Substitutions in a nanobody against CusR

The target is the transcriptional regulatory protein CusR from Gammaproteobacteria: MSLRRSGQTSRLQVDDLVMELTTRKVSRAGQELHLSPICWALLEHLMRASPEPVPRERLESKIWGDEPPDSNTLKVHMHRLRKTVDKPFGRPLIHTLAGVGIQVKAHA

The starting nanobody, numbered sequentially rather than by an antibody scheme, is: QVQLVQSGGGLVQAGGSLRLSCAASVRLDDLPNVGWYRQAPGKQRELVADINRDGVIIYADSGKGRFTISRDNAKNTVYLQMNRLKPEDTAVYYCHAFLNEDLGPGAWGQGTQVTVSS

In silico complex, binder last:
């Protein structure tokens, strides 16, 4: 695996949602978004896995480690993330799959 | 390694106030988010309040209007001011500092008991 493919990803994109990892900029439909550091980390993890869903437990572990808080804590951050990334735009990219996890995916 | 040392807490009658402190071993400017969580007996930890490096704050509903999170960069300390305390606020309170992905999931303070008697 080349050095560039093995871990030197500088940009993640799903549909019109773009994260520039080096400059830590995120945009949707060309509009720059502002995310808290926790929301940034959640989105980055979701976009790296896209289109595969990520179990809630993995997201929680990423932020809080082995003793995560109750599920309402992740819900608070996911609500803020959706309010920034999806709500102002007509087509949501962040989806909850009941019993499976959370997914960032474009619709065909 | 980031270490968080908590102080404050104790026993107080309902209606009283306490201020919890969380002192970080590094500059607060290097900690993107610091938050307060609480754990009542038999329950999981729940969010109380979080403040990010830019000063943006989240409050959970349980303490909203009564609790105030703040930070003092000169002292590398984050505070939780708790007013009009109720017996339901009885819990062990923990601070947590989020680190970026490269440094791991972050650090927890050691916990501080808050007991509110009627």
């Amino acid at each position: 695996m080349s050095l560039r493919r093995s871990g030197q990803t500088s940009r993640l994109q799903v549909d019109d949602l773009v994260m520039e990892l080096t400059t830590r900029k995120v945009s949707r439909a060309g509009q720059e978004l502002h995310l808290s550091p926790i929301c940034w980390a959640l989105l980055e993890h979701l976009m790296r896995a896209s289109p595969e869903p990520v179990p809630r437990e993995r997201l929680e572990s990423k932020i809080w480690g082995d003793e995560p808080p109750d599920s309402n804590t992740l819900k608070v951050h996911m609500h803020r993330l959706r309010k920034t990334v999806d709500k102002p735009f007509g087509r949501p990219l962040i989806h909850t799959l009941a019993g499976v996890g959370i997914q960032v995916k474009a619709h065909a | 390694q980031v270490q968080l040392v908590q102080s404050g807490g104790g026993l107080v009658q309902a209606g009283g106030s306490l201020r919890l402190s969380c002192a970080a071993s590094v500059r607060l400017d290097d900690l993107p988010n610091v938050g307060w969580y609480r754990q009542a007996p038999g329950k999981q930890r729940e969010l109380v309040a979080d403040i990010n490096r830019d000063g943006v704050i989240i409050y959970a509903d349980s303490g909203k209007g009564r609790f105030t999170i703040s930070r003092d960069n000169a002292k590398n300390t984050v505070y939780l001011q708790m007013n009009r305390l109720k017996p339901e606020d009885t819990a062990v309170y923990y601070c947590h500092a989020f680190l970026n992905e490269d440094l791991g999931p972050g650090a927890w303070g050691q916990g501080t008991q808050v007991t509110v008697s009627s």

Every structure and outcome here reflects how a computer model sees the interface, and none is a laboratory measurement.

Is it true that P32L/P105K is predicted to impair recognition of CusR relative to the template, the best design so far and for now the starting nanobody? True, predicted recognition is impaired. The binder's P32, in CDR1, rests against target P37, and its P105, in CDR3, lies against target G65. The mutant cannot be placed on the target with confidence. Proline restricts the backbone, so replacing two may loosen the loops, though the cost cannot be assigned to either.

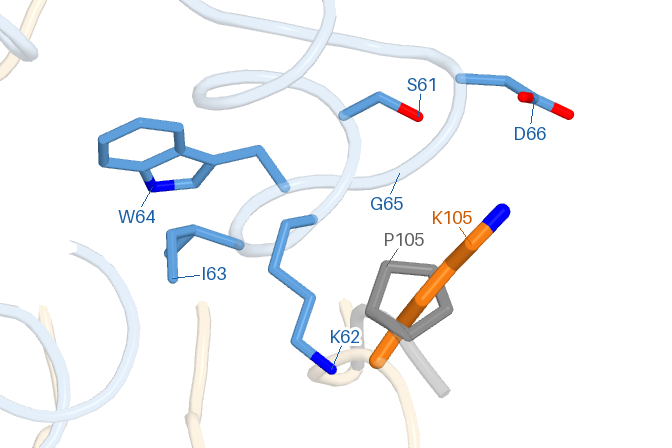
P105K is shown near target I63, W64 and G65, with the old side chain gray, the new one orange and target residues blue. Each close-up shows one of several predicted models, with close polar atoms joined by dashes; the text goes by what most predictions agree on, which may be fewer bonds.

The P32I/F98L mutant and the template are predicted to bind about equally: true or false? False, the mutant is predicted to bind far worse. Besides replacing the proline beside target P37, it removes the CDR3 ring of F98, which covers target P37, I38, A41 and I63. No reliable pose emerges. Leucine is still hydrophobic, but may be too small to span that patch.

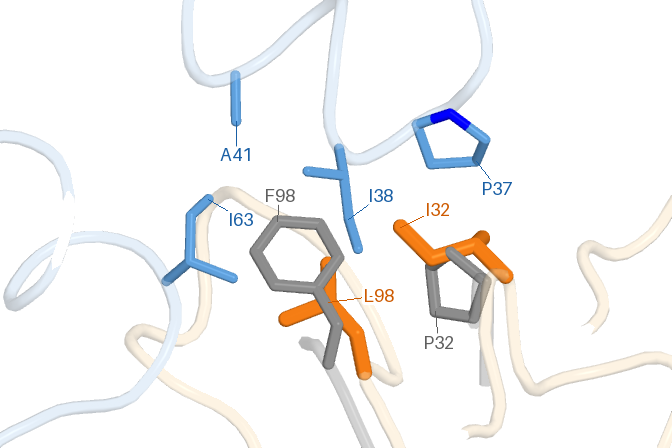
F98L and P32I are shown with target P37, I38, A41 and I63.

Is N33S/I58Y/P105K tolerated without loss of predicted affinity? No, a great deal is lost. In the template, N33 of CDR1 touches target I38, I58 of CDR2 meets target V76 and R80, and P105 meets target G65. With these separate sites changed together, the binder's position becomes uncertain, and no single substitution can be blamed.

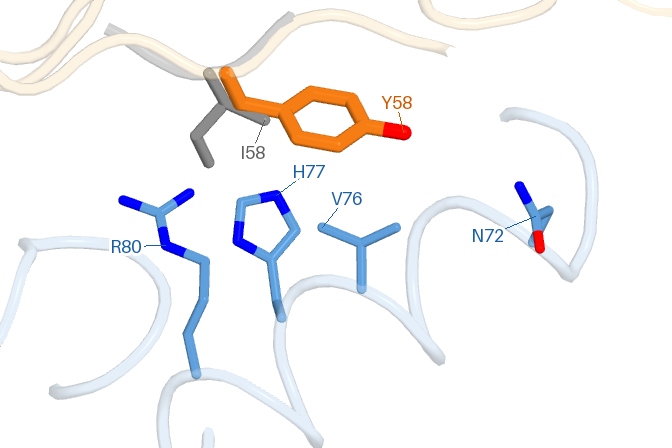
I58Y is shown with target V76, H77 and R80.

Does the N33H/H96R mutant retain, exceed or fall short of the template's predicted binding? It falls far short. The binder's H96, in CDR3, hydrogen-bonds to the backbone of target I63 and leans on target W64, while N33 sits against target I38. The model finds no convincing arrangement for the mutant. A long, charged arginine may fit poorly beside W64, or histidine may crowd I38.

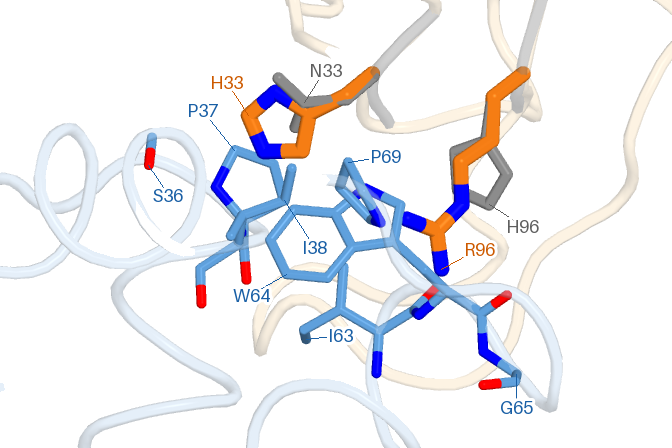
H96R and N33H are laid onto the earlier design's pose, near target I38, I63 and W64.

Could you tell me whether I58A/H96Y improves predicted affinity? No, it holds about steady, and the template is kept. Y96 reproduces the histidine's bond to the target I63 backbone and its contact with W64, suggesting that another polar aromatic ring can serve here. The small A58 loses target V76 and only grazes R80, while binder N52 gains contact with target P37.

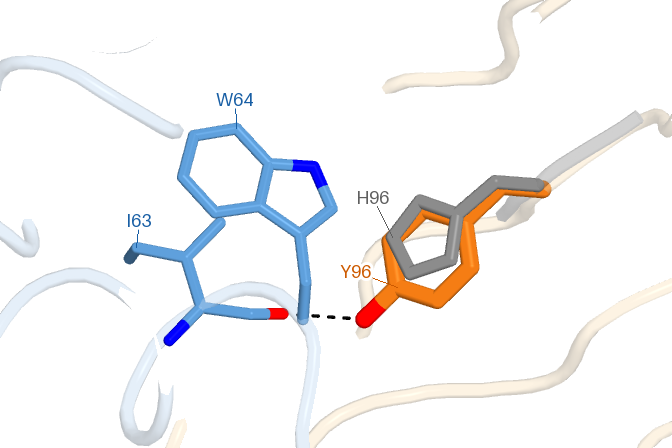
H96Y is shown with target I63 and W64.

Is it true that I58Y/L99W would impair recognition in the model? Not true, predicted recognition improves, and both substitutions enter the template. Y58 meets target V76 and R80 just as isoleucine does, and position 99 in CDR3 has no lasting target contact as either leucine or tryptophan. The contacts therefore do not explain the gain. The result does suggest that I58Y alone was not what hurt N33S/I58Y/P105K.

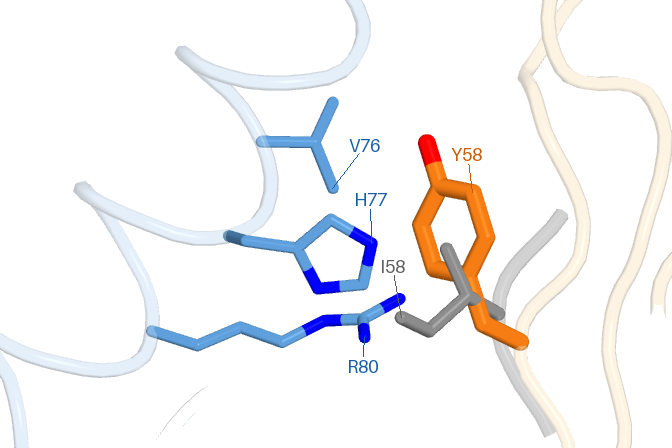
I58Y is shown beside target V76, H77 and R80.

True or false: the D50A/N52Q mutant and the template are expected to bind about equally? False, the mutant is expected to bind far worse. Both positions are in CDR2, where the template's D50 lies at the edge of target H77 and R80 and its N52 touches target P37. The mutant has no dependable pose. Removing a negative charge near R80 could be costly, as could lengthening the amide beside P37.

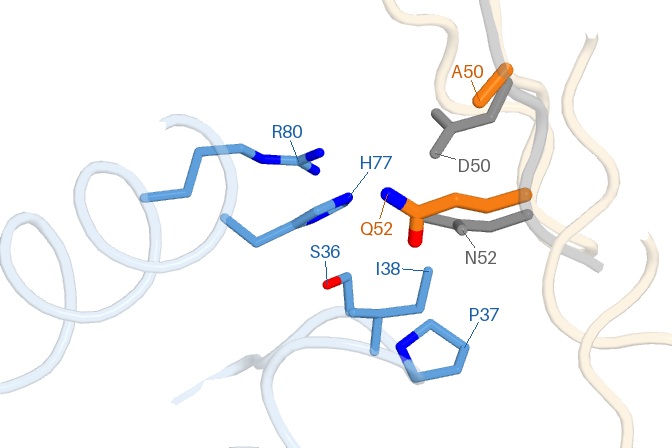
N52Q and D50A are shown with target P37, H77 and R80.

Is F98H/P105A tolerated without loss of predicted affinity? No, it drops sharply. F98 gives up its place on target P37, I38, A41 and I63 to a smaller, more polar ring, and the proline beside target G65 is also gone. The complex is no longer modelled with confidence. Histidine is plausibly a poor match for such a nonpolar patch, although the alanine may contribute.

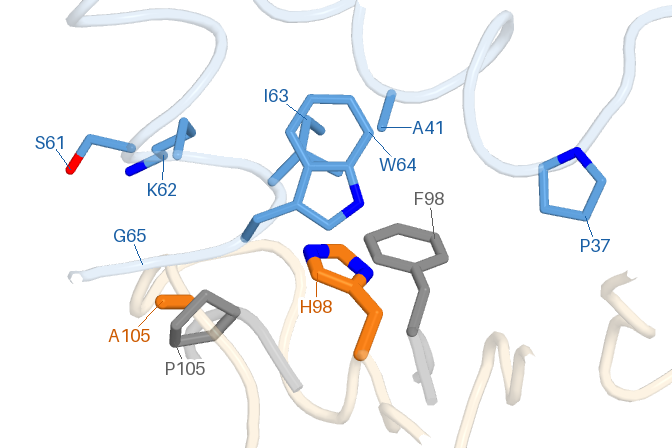
F98H and P105A are shown with target P37, A41, I63 and G65.

Does D50N/F98L/P105K retain, exceed or fall short of the template's predicted binding? It falls well short. The mutant neutralizes the binder's charge near target R80, shrinks the side chain over target P37, I38, A41 and I63, and replaces P105, leaving no trustworthy pose. All three positions have been changed in earlier mutants that lost ground, so the cause remains unresolved.

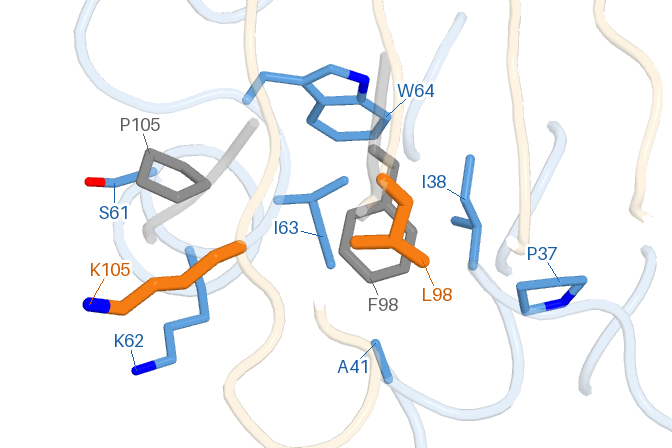
F98L and P105K are shown with target P37, I38, A41, I63 and W64.

Would you tell me whether G104Y/G106S improves predicted affinity? Yes, it improves, and this mutant becomes the template. Neither CDR3 glycine has a steady target contact; afterward, Y104 still has none and S106 just brushes target I63. The pose shifts, however. Binder N33 gains a hydrogen bond to the target I38 backbone, and framework residues Y37 and L47 reach target T73 and V76, respectively. Binder P32, R45 and Y58 lose their packing against target P37, E67 and R80, in that order. Replacing flexible glycines may help indirectly by steadying the loop.

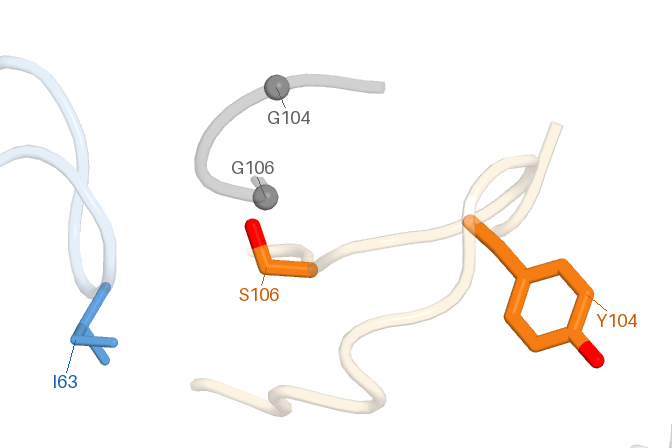
G106S and G104Y are shown with target I63.

Is it true that P32L/R53N would impair modelled recognition? True, and severely. The template's R53, in CDR2, hydrogen-bonds to the backbone of target L35 and lies along P37, whereas the shorter N53 loses the bond and hardly reaches P37. L32 makes a contact with target P37 that P32 now lacks, but the pose moves and the bond from binder N33 to the target I38 backbone disappears. Although several contacts form, they apparently do not make up for those lost.

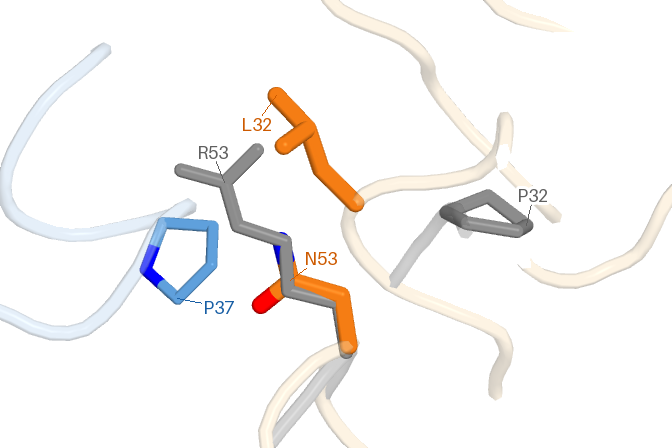
R53N and P32L are shown near target P37, with the old binder laid onto the new pose.

The Y58K/N100R/S106G mutant and the template are predicted to bind about equally: true or false? False, the mutant is predicted to bind much worse. In the template, Y58 rests on target V76, S106 skims target I63, and N100 of CDR3 lies loosely by target R24, P37, W40 and A41. The mutant's placement is uncertain. Its new positive charges would fall near target R80 and R24, so repulsion is plausible, and the restored glycine may loosen CDR3.

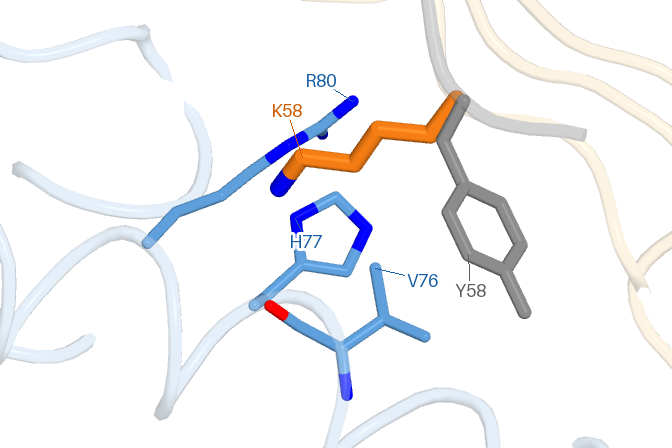
Y58K is laid onto the earlier design's pose, near target V76, H77 and R80.

Is N33P/N100D tolerated without loss of predicted affinity? No, the loss is large. D100 turns a marginal contact into a salt bridge with target R24. However, P33 touches target P37 instead of I38 and lacks asparagine's hydrogen bond to the I38 backbone. Binder Y37, L47 and R53 also lose contacts with target T73, V76 and P37, respectively. The missing bond at position 33 may matter more than the added charge pair.

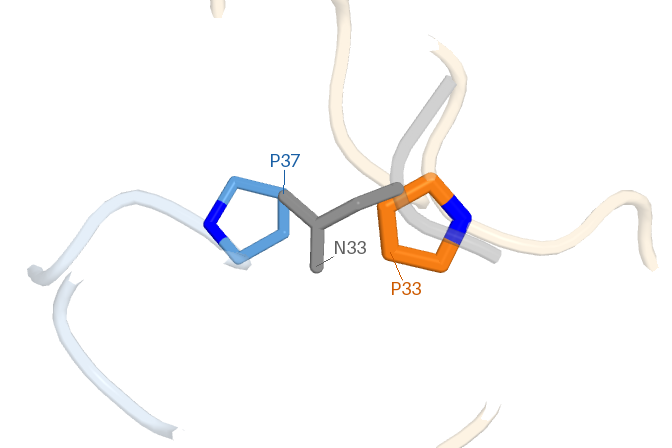
N33P is shown near target P37, with the old binder laid onto the new pose.

Does Y58N/N100Y retain, exceed or fall short of the template's predicted binding? It falls short by a wide margin. Y100 reaches target R24 and W40 more fully than asparagine does, but N58 leaves target V76 and only skirts S36 and R80. The pose shifts: binder D102 gains a salt bridge with target K62, while binder N33 loses its bond to the target I38 backbone and binder Y37 and L47 leave target T73. The local gains seem to come at the expense of the binder's overall seating.

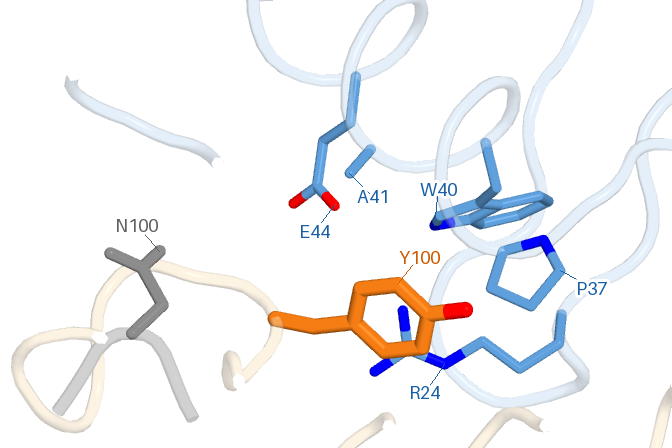
N100Y is shown near target R24, P37 and W40, with the old binder laid onto the new pose.

May I ask whether R53Y/F98I/N100D improves predicted affinity? No, it falls steeply. The mutant replaces the arginine bonded to the target L35 backbone, swaps the ring over target P37, I38, A41 and I63 for a branched side chain, and puts an acid near target R24. No credible pose results. Like leucine and histidine, isoleucine may not fill the phenylalanine's place, but F98 is never changed alone.

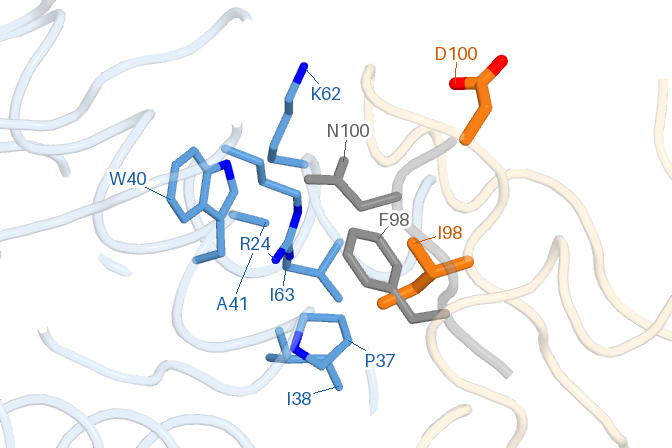
F98I and N100D are shown with target R24, P37, I38, A41 and I63.

Is it true that N33D/Y58N/N100Y would impair predicted recognition? Not true, it improves, and all three substitutions join the template. D33 keeps asparagine's contact and backbone bond with target I38, adds a hydrogen bond to S36 and touches P37. N58 holds target V76 as tyrosine does. Y100, replacing a loosely placed asparagine, settles against target R24, S36, P37 and W40 and bonds to the L35 backbone.

This mutant differs from Y58N/N100Y only by N33D, so in this background the aspartate accounts for the reversal. Target S36 to I38 form the start of a helix, where exposed backbone NH groups tend to welcome a negative charge. D33 probably anchors the binder there, allowing Y100 to fit.

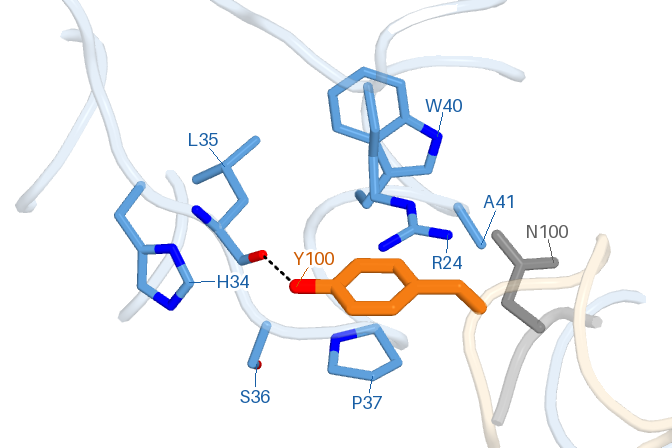
N100Y is shown with target R24, L35, S36, P37 and W40.

True or false: the D33G/N52F mutant and the template are expected to bind about equally? False, expected binding is far weaker. Glycine removes the side chain bonded to target S36 and the I38 backbone, and phenylalanine brings a bulky ring to where binder N52 touches target S36. The model cannot settle on a pose. A lost anchor, crowding or both could be responsible.

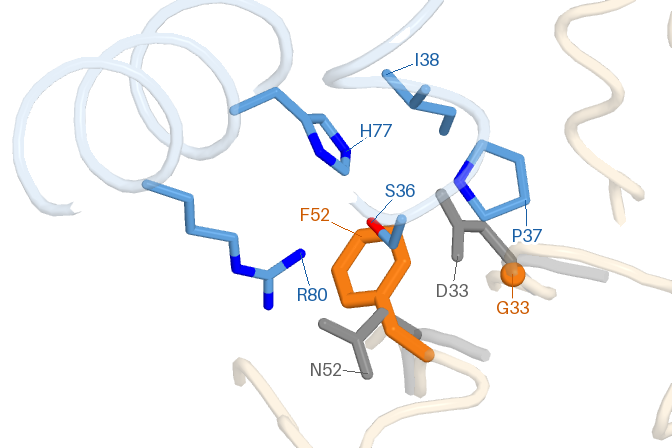
N52F and D33G are laid onto the earlier design's pose, near target S36, P37 and I38.

Is E101S/D102G tolerated without loss of predicted affinity? Yes, it is about unchanged, and the template is kept. In CDR3, E101 pairs with target K62 but sits near the like-charged E44, and D102 pairs with target R24. S101 only grazes E44 and G102 has no steady contact, so both salt bridges go. Relief of the repulsion, and a new bridge from binder D30 to target R24, may compensate.

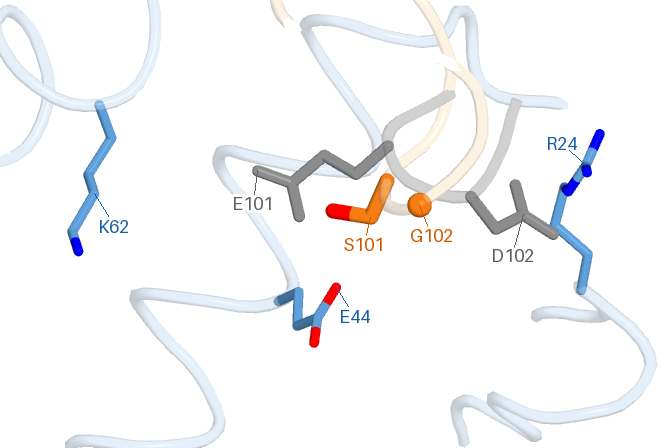
E101S and D102G are shown with target R24, E44 and K62.

The best design overall carries N33D/I58N/L99W/N100Y/G104Y/G106S. It has a confidently modelled interface and is predicted to bind far better than the starting nanobody.

Its sequence is: QVQLVQSGGGLVQAGGSLRLSCAASVRLDDLPDVGWYRQAPGKQRELVADINRDGVINYADSGKGRFTISRDNAKNTVYLQMNRLKPEDTAVYYCHAFWYEDLYPSAWGQGTQVTVSS

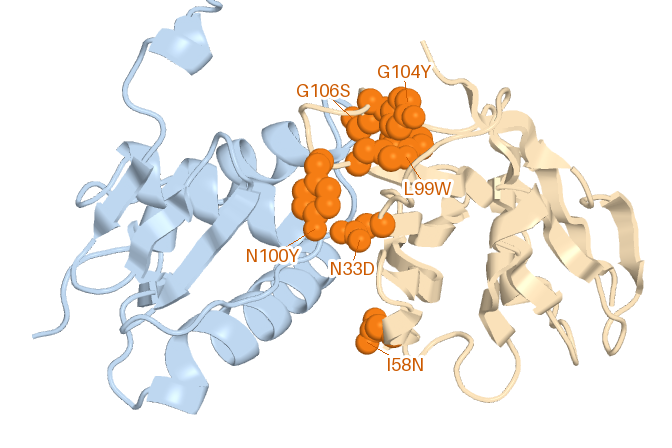
The final complex is shown with the target pale blue, the binder pale orange and the side chains that differ from the start as orange spheres.

The predictions favor a binder that grips the helix beginning at target P37. Aspartate at binder position 33, bonding to target S36 and the I38 backbone, has the most direct support. They also favor keeping F98 over target P37, I38, A41 and I63, and, when D33 is present, accommodate tyrosine at 100 against target R24 and W40. Position 96 suits a polar aromatic, histidine or tyrosine, that bonds to the target I63 backbone. In CDR2, the favored design keeps D50 paired with target R80, a compact N52 by target S36 and R53 along target P37, while position 58 is more adaptable. Framework Y37, Q44, R45, L47 and W108, none of them varied, hold target W64, the loop that follows it and T73.

Away from these anchors, the predictions favor W99 together with the other retained changes, including the paired replacement of glycines 104 and 106, and appear indifferent to losing both acids at 101 and 102. They disfavor mutants that replace F98, P32, P105, D50 or R53, enlarge N52, or bring positive charges to 58, 96 or 100, though each of those changes is seen only alongside others. Above all, they disfavor new contacts gained at the cost of the hydrogen bond from binder position 33 to the target I38 backbone.